Mutational refinement of a minibinder against a bacterial dioxygenase

The starting design was a 65-residue minibinder whose strands and connecting loops lay mainly against loops of its target, a bacterial dioxygenase.

Target sequence: MTNSPRHHADEVHEHDRGLSHDLKSMLSRRRALFVFGAAGATALAACSTAGSTASSTTSAADASSTTADAAATGTCVAAAPQETAGPYPGDGSNGPNVLVESGIVRQDIRSSFGSYSGTAEGVATTIELTLQDLTKDCAAGEGMAVYLWHCDRDGEYSLYGQGITEQNYLRGVQVADSTGTVSFTSIFPACYSGRWPHIHFEVFDSLESAVAGEDARLTSQIAVPQDACTTVFAYDSGYANSVRNLSQVSLDSDNVFGDGWDAELATVSGAPASGMTISITVGVAEKSANTQSAPSGPGGGGGQPPMGAPSR

Starting binder sequence: MLNVDLKNVKIVLAEPNYAFQYFPKTDQYAVKFFDGILVSYEDAKDDLSPENYERVKKAYEKHRQ

Structure prediction before any mutation:
């Protein structure tokens, strides 16, 4: 009866109006707050702009210091920007904490583990991250841990979404090898309404840090390229809503990527029938405001709201 | 104003870009938006479209029951 997770009776029209209008309202409200109240919040929007260097073959950070293999080796990639973990991180910062569960360290994240047994369906997709530790002259991030999560084919997040609060699939931790690389066996993420298709991740200095519930060194998102999304969503009818939702968003309009995505845009190879591979090199700068922390904002314990809004 | 325990939260409504949440220890409701900002239920009307505010309000009334 009132069980309409995304739509009322006229799903397309009302869905578009409601969700699209809601996103515009949230963006307008937040920009006003950033302008008036949040010291540095306007800078956070500018920081996201710094992440817009796409697929450059030249280093944006420090290209001139590479002497060993100038012709054969790549340069340092730009630092990945801090991006929101959103409301569904499953890392203990908002309800459930999967990082303390036995079995979270795993490569294949398509099945739930522990007390849960569901399986996420979708186009088979390998997700690879190669970490460069920018604090160590872009050395391979060997030994760093990556927690990765993303929505399922329906655009819902395990642990939180209606009908899958008792699933923990599409969440996993891996430790980077000697080349700084982690790999996950997953499915292609959906495009849910109002967001460009993306994958969430957190980087920790070590596996011990990740499973101890310490703050991540980097919290960010991977943008999935348009051509790959179009190809996958047309191939598997379970992504039909993603076709519609993708037509209504762009990297430029996306709330997270819209200030620049150069450091966040992955490359993709493969084909839907044989499996996709999403790959990105991530520059991990020194720890900064990767604060999905408990107080949830400046001002700590019970801080005042911006004075431009009624208190309460 | 929002002095809540983020480890002890009930998700009342999970939407793609926001979650409506209840905090049992303080008997408070709030909306957590996709950017991580937590806004009290009382203040969230200004940050939600009319349609989404009605969804949140309906969930609030049902949960208070």
């Amino acid at each position: 009866m009132t069980n309409s997770p995304r739509h009322h009776a006229d799903e397309v029209h009302e869905h578009d109006r409601g969700l699209s209008h809601d996103l515009k309202s949230m963006l307008s409200r937040r920009r006003a707050l950033f302008v008036f109240g949040a010291a540095g919040a306007t800078a956070l929007a500018a920081c996201s702009t710094a992440g817009s260097t796409a697929s450059s073959t030249t280093s944006a950070a420090d290209a001139s210091s590479t002497t060993a293999d100038a012709a054969a080796t790549g340069t340092c990639v730009a630092a990945a920007p801090q991006e929101t973990a959103g409301p569904y991180p499953g890392d203990g910062s908002n309800g459930p904490n999967v990082l303390v569960e036995s079995g979270i360290v795993r490569q294949d994240i398509r099945s739930s583990f522990g007390s849960y047994s569901g399986t996420a369906e979708g186009v088979a997709t390998t997700i690879e991250l190669t970490l460069q530790d920018l604090t160590k002259d872009c050395a391979a991030g060997e030994g760093m841990a990556v927690y990765l999560w993303h929505c399922d084919r329906d655009g819902e997040y395990s642990l939180y979404g209606q009908g899958i609060t008792e699933q923990n699939y599409l969440r996993g931790v891996q430790v980077a090898d000697s080349t700084g690389t982690v790999s996950f066996t997953s499915i292609f993420p959906a495009c849910y309404s109002g967001r460009w298709p993306h994958i969430h991740f957190e980087v920790f200095d070590s596996l011990e840090s990740a499973v101890a519930g310490e703050d991540a060194r980097l919290t960010s998102q991977i943008a999935v390229p348009q051509d790959a999304c179009t190809t996958v969503f047309a191939y598997d009818s379970g992504y039909a809503n993603s076709v519609r939702n993708l037509s209504q968003v762009s990297l430029d309009s996306d709330n997270v990527f819209g200030d620049g995505w150069d450091a966040e845009l992955a490359t993709v190879s493969g084909a839907p029938a044989s499996g996709m591979t999403i790959s990105i090199t991530v520059g991990v700068a020194e720890k900064s405001a990767n604060t999905q922390s408990a107080p949830s904002g400046p001002g700590g314990g019970g801080g005042q709201p911006p004075m431009g809004a009624p208190s309460r | 104003m929002l002095n809540v325990d983020l480890k002890n939260v009930k998700i009342v409504l999970a939407e793609p870009n926001y979650a409506f949440q209840y905090f049992p220890k303080t008997d408070q409701y709030a909306v957590k938006f996709f950017d991580g900002i937590l806004v009290s239920y009382e203040d969230a009307k200004d940050d939600l479209s009319p349609e989404n505010y009605e969804r949140v309000k309906k969930a609030y009334e049902k949960h208070r029951q």

Binder residues A14 and A19 packed against target Y88, to which the backbones of E15 and Y18 made hydrogen bonds. Binder I11 rested on target Y160, P16 on Y192 and F34 on N255 and V256, while binder Q21 hydrogen-bonded to target N94. All structures here were predicted, and every judgment of binding was computed from their interfaces rather than measured. Each round mutated the best design so far and was compared with it, and only favorable changes were carried forward.

1. The first round made D46Q + L48I, in the first helix and the following loop, where neither residue had a lasting target contact. The pair was computed to be unfavorable. The binder adopted a different pose, with Q46 grazing target R29 and I48 making no stable contact, which left the cause unclear.

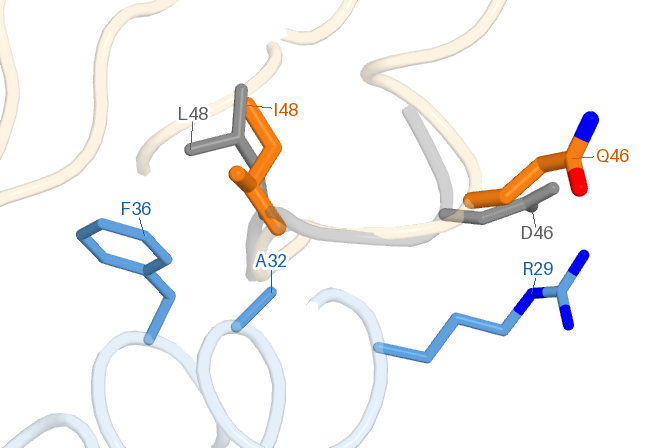
D46Q + L48I with target R29, A32 and F36; old side chains are gray, new ones orange and target residues blue. Here and below, any dashes link polar atoms that lie close in one sampled model; the text follows the consensus of the predictions, so the two can differ.

2. L6K + I11F changed a loop residue bonded backbone to backbone with target G95 and a first-strand residue lying against target Y160. This round was computed to be favorable, and both mutations were kept. K6 preserved the backbone bond, while F11 reached target N94 as well as Y160. In the shifted pose, binder A14 met target Y160, N17 met Y192, and the D35 backbone bonded to T84. The aromatic ring may have filled the space better than isoleucine, although its effect was not isolated.

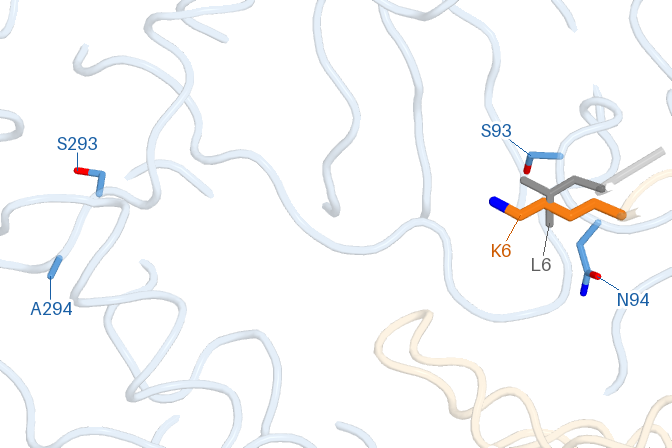
L6K with target S93, N94, S293 and A294.

3. D35M replaced the loop aspartate whose backbone bonded to target T84. It was computed to be unfavorable. M35 instead lay against target L23, and the binder shifted toward target L19 and M26, also losing the bond from its G36 backbone to T84. The new hydrophobic contacts apparently did not compensate for the lost hydrogen bonds.

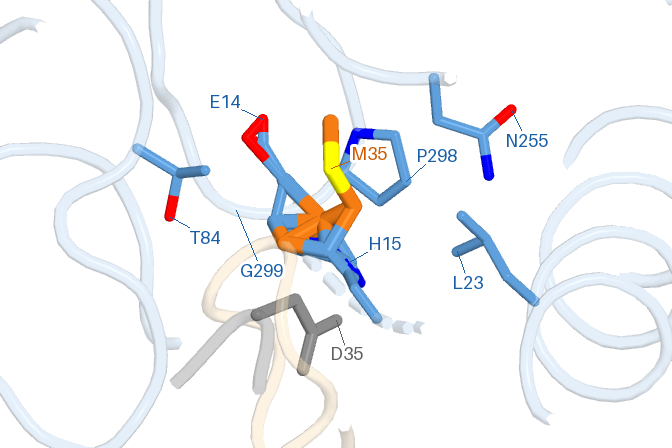
D35M with target residues including L23, T84 and N255.

4. E15L + L48F altered a first-strand residue whose backbone bonded to target Y88 and a loop residue with no regular partner. The result was computed to be strongly unfavorable. The binder could no longer be placed reliably, so no contacts were available to explain the loss.

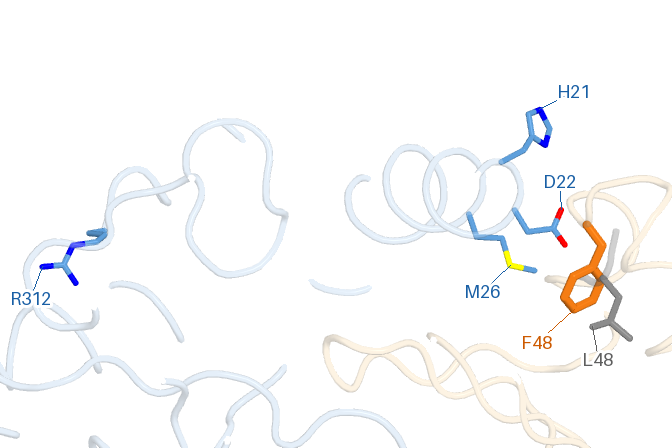
L48F with target H21, D22, M26 and R312.

5. Y18R + F34N removed two aromatic side chains. Y18, in the second strand, had bonded through its backbone to target Y88; loop residue F34 had done so to target T84 while touching R195, N255 and V256. Together the mutations were computed to be highly unfavorable. No dependable pose emerged, perhaps because one or both rings had supported the binding surface.

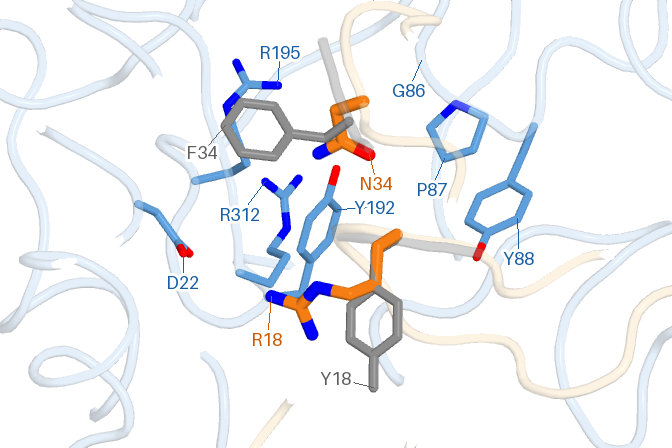
Y18R + F34N with target residues including Y88, Y192 and R195.

6. F11Y + Y18M added a hydroxyl to the ring lying on target N94 and Y160, and replaced the tyrosine whose backbone bonded to Y88. This combination was computed to be markedly unfavorable. Y11 gained hydrogen bonds to target P87 and N94, and M18 retained its bond, but the shifted binder lost the backbone bonds from K6 to target G95 and from G36 to T84. The local gains may have come at the expense of the overall fit.

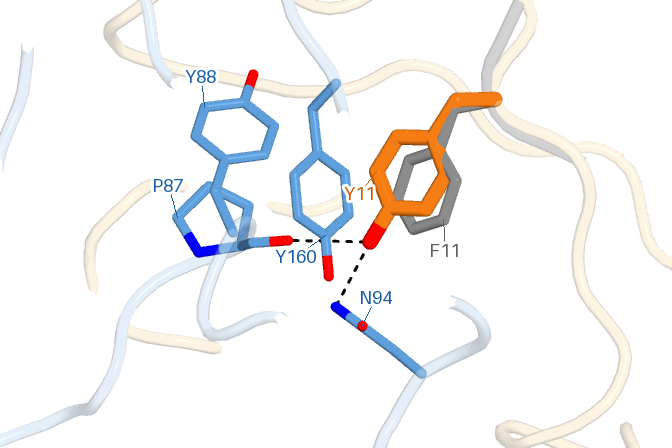
F11Y with target P87, Y88, N94 and Y160.

7. F11I + A44V restored isoleucine in place of the ring touching target N94 and Y160, and enlarged a first-helix alanine that had no stable contact. The pair was computed to be unfavorable. In a different pose, I11 touched only target Y160, while V44 met M26 and R29. This was consistent with a preference for phenylalanine, though V44 could also have drawn the binder aside.

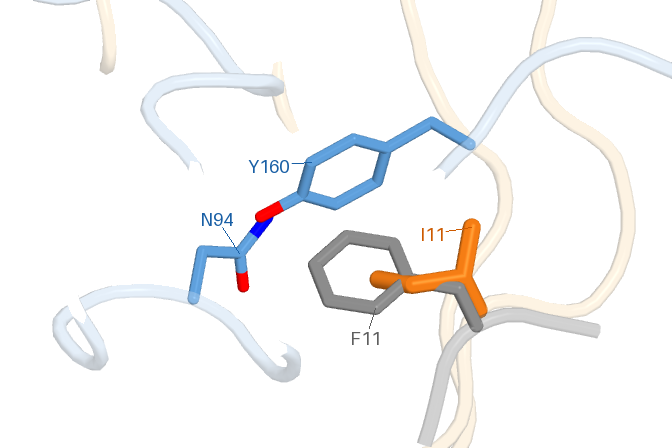
F11I with target N94 and Y160.

8. V4I lengthened a loop residue near the N terminus that made no consistent target contact. Computed to be favorable, it became part of the best design so far. I4 likewise had no stable partner, but the pose shifted and binder K6 settled against target S93, suggesting an indirect benefit through the position of the loop.

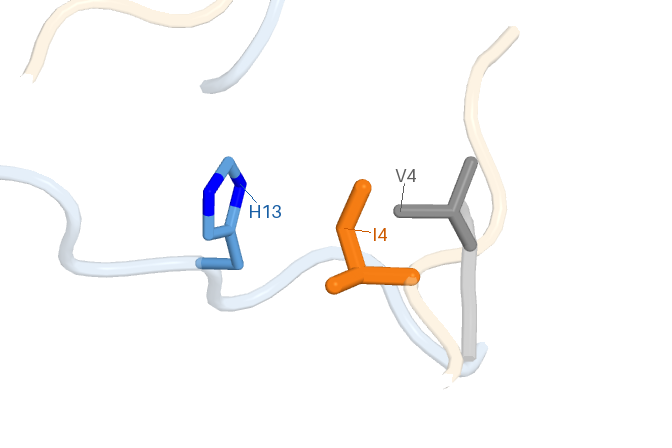
V4I with target H13.

9. Q21V + L38E changed the second-strand glutamine bonded to target N94 and a fourth-strand leucine without a regular target partner. The outcome was computed to be strongly unfavorable. Neither new residue held a contact, although binder F11 reached target Y88. Valine's side chain cannot hydrogen-bond, a plausible cause of the loss, but the added charge may also have mattered.

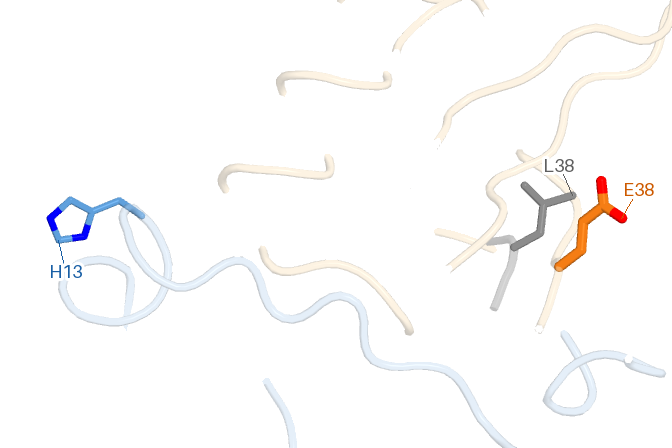
L38E with target H13.

10. F34E + I37E placed acids at a loop position then touching target R195 and N255 and at a fourth-strand position with no lasting contact. The pair was computed to be favorable and was carried forward. E34 formed a salt bridge with target R195, a hydrogen bond to Y192 and a backbone bond to T84. E37 formed a salt bridge with target R312, whose backbone also bonded to binder N52. Charge complementarity with the arginines probably helped, though the share of each mutation remained unknown.

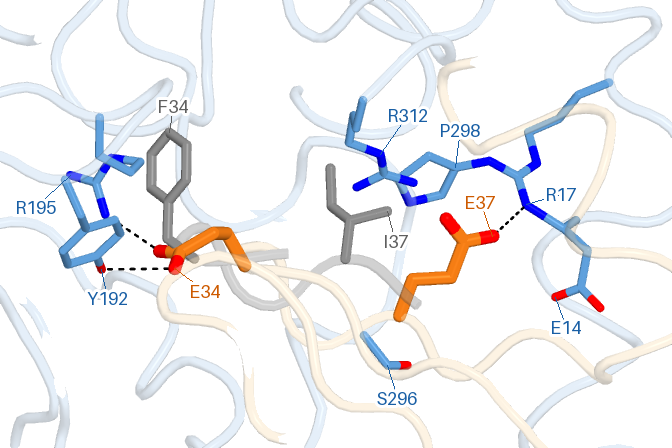
F34E + I37E with target residues including Y192, R195 and R312.

11. K6Q + L38K replaced the loop lysine that touched target S93 and bonded to G95, along with the unengaged fourth-strand leucine. This was computed to be unfavorable by a wide margin. Q6 kept the backbone bond but lost the S93 contact, and K38 found no partner. Since both charged replacements of L38 accompanied large losses, that leucine may have supported the binder's own fold.

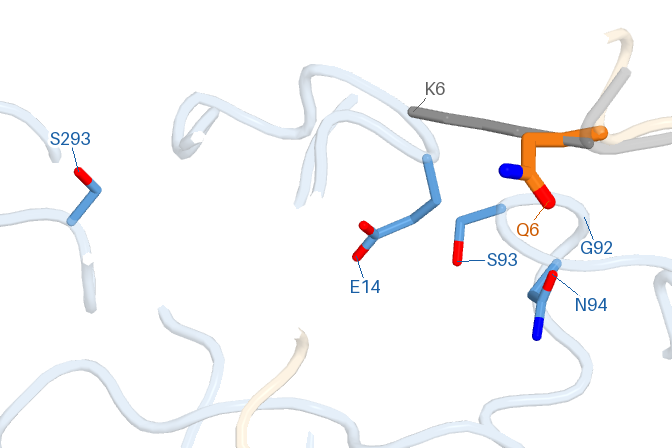
K6Q with target residues including G92, S93 and N94.

12. Q21N + D47L shortened the glutamine bonded to target N94 and replaced a first-helix aspartate bonded backbone to backbone with target R312. The variant was computed to be highly unfavorable. Its placement was uncertain; the shorter amide might have fallen short of N94, but D47L could equally have been responsible.

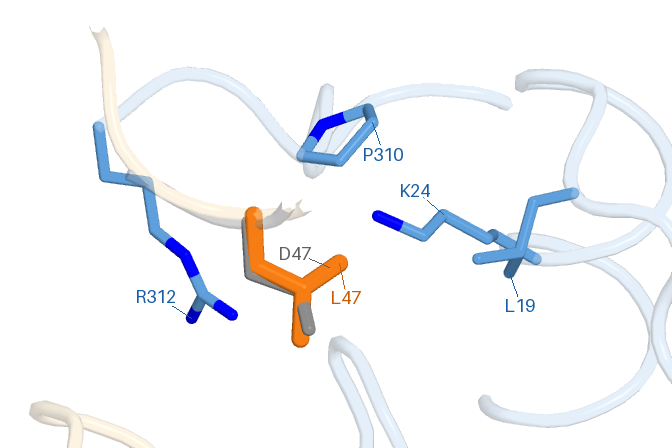
D47L with target L19, K24, P310 and R312.

13. N17Y + D46Y introduced tyrosines at a loop position resting on target Y192 and a first-helix position brushing P310. The change was computed to be unfavorable. Y17 lay against target G194 and R195 instead of Y192, while Y46 still only skimmed P310. The bulky ring at position 17 may have disturbed the patch also used by binder E34.

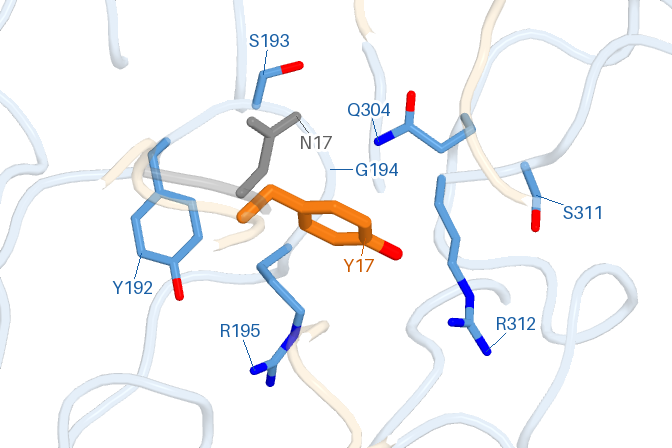
N17Y with target residues including Y192, G194 and R195.

14. F11K + Y18L exchanged the ring on target N94 and Y160 for a charged chain, and the tyrosine backbone-bonded to Y88 for leucine. These mutations were computed to be strongly unfavorable. No reliable pose remained, possibly because aromatic packing was lost at the interface or within the binder.

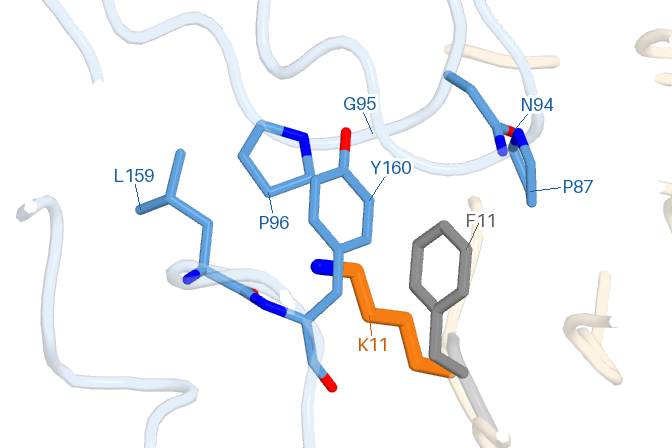
F11K with target residues including P87, N94 and Y160.

15. A14Y + L48R enlarged the first-strand alanine set against target Y88 and Y160, and charged a loop position lightly touching target P310, S311 and R312. The round was computed to be markedly unfavorable. The binder had no well-defined placement, and one possible reason was a lack of room for another ring beside the target tyrosines.

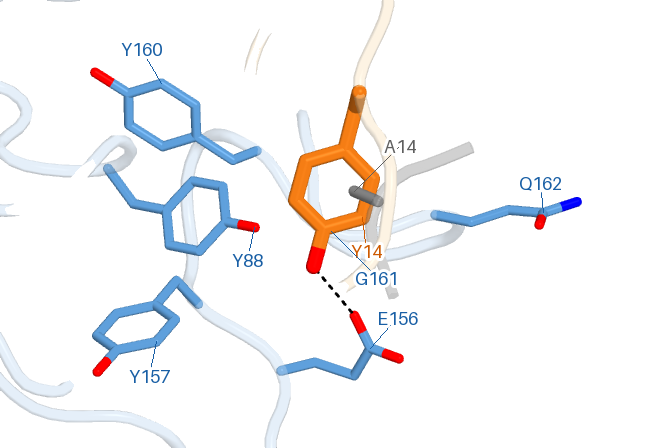
A14Y with target residues including Y88, Y157 and Y160.

16. D5L made a hydrophobic substitution in the N-terminal loop, where the aspartate had no persistent target contact. On its own, it was computed to be highly unfavorable. The pose became uncertain, which the contacts did not explain; the aspartate may have helped shape the loop.

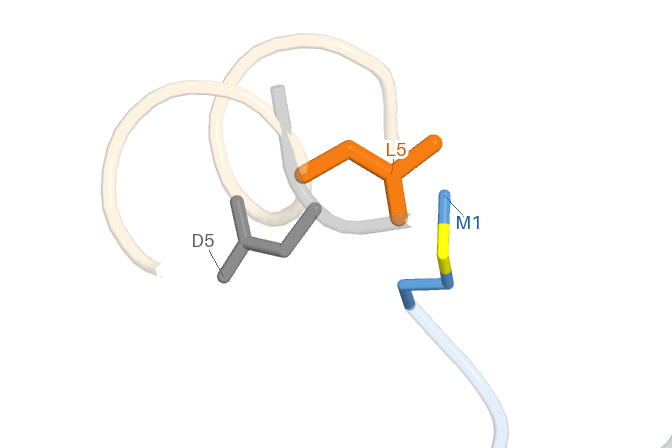
D5L with target M1.

17. A14V + P16V replaced the alanine against target Y88 and Y160 and the loop proline against target G155, E156 and Y192. The pair was computed to be strongly unfavorable. No trustworthy pose was obtained. A branched side chain may have crowded position 14, or the loss of proline may have loosened the turn between the first two strands.

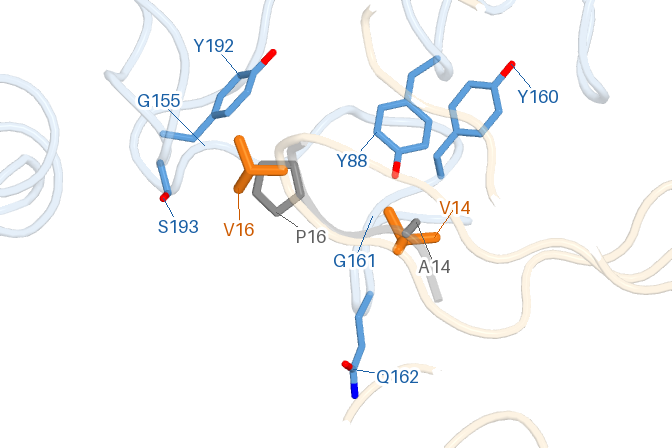
A14V + P16V with target residues including Y88, G155, Y160 and Y192.

The best design overall came from round 10 and carried V4I + L6K + I11F + F34E + I37E. It was computed to be far more favorable than the start, and its interface was predicted with confidence.

Final binder sequence: MLNIDKKNVKFVLAEPNYAFQYFPKTDQYAVKFEDGELVSYEDAKDDLSPENYERVKKAYEKHRQ

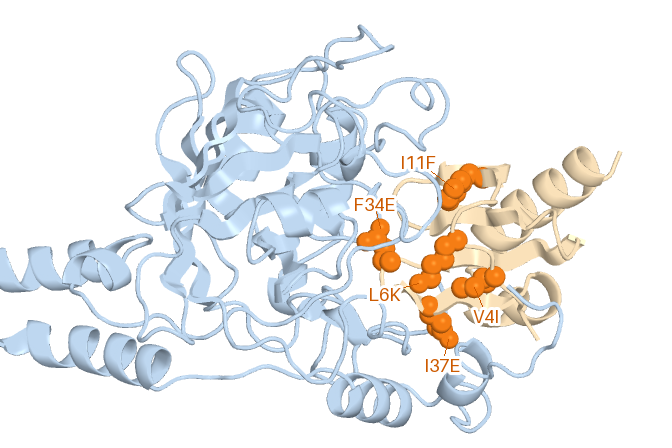
The final complex, with the target in pale blue, the binder in pale orange and side chains that differ from the start as orange spheres.

Against this target, the predictions favored a binder that fitted closely around target Y88, Y160 and Y192, using phenylalanine at position 11, a small residue at 14, proline at 16 and backbone hydrogen bonds from E15 and Y18. They also favored polar partners for the target's S93 to G95 loop, supplied by binder K6 and Q21, and acids at binder positions 34, 35 and 37 facing target R195 and R312. Most of these preferences were inferred from paired mutations; only those for I4 over valine, D5 over leucine and D35 over methionine were isolated. The predictions disfavored variants that enlarged binder positions 14 or 17, replaced F11, Y18 or Q21, or put a charge at 38, and new contacts brought no predicted gain when backbone bonds to target T84 or G95 were lost.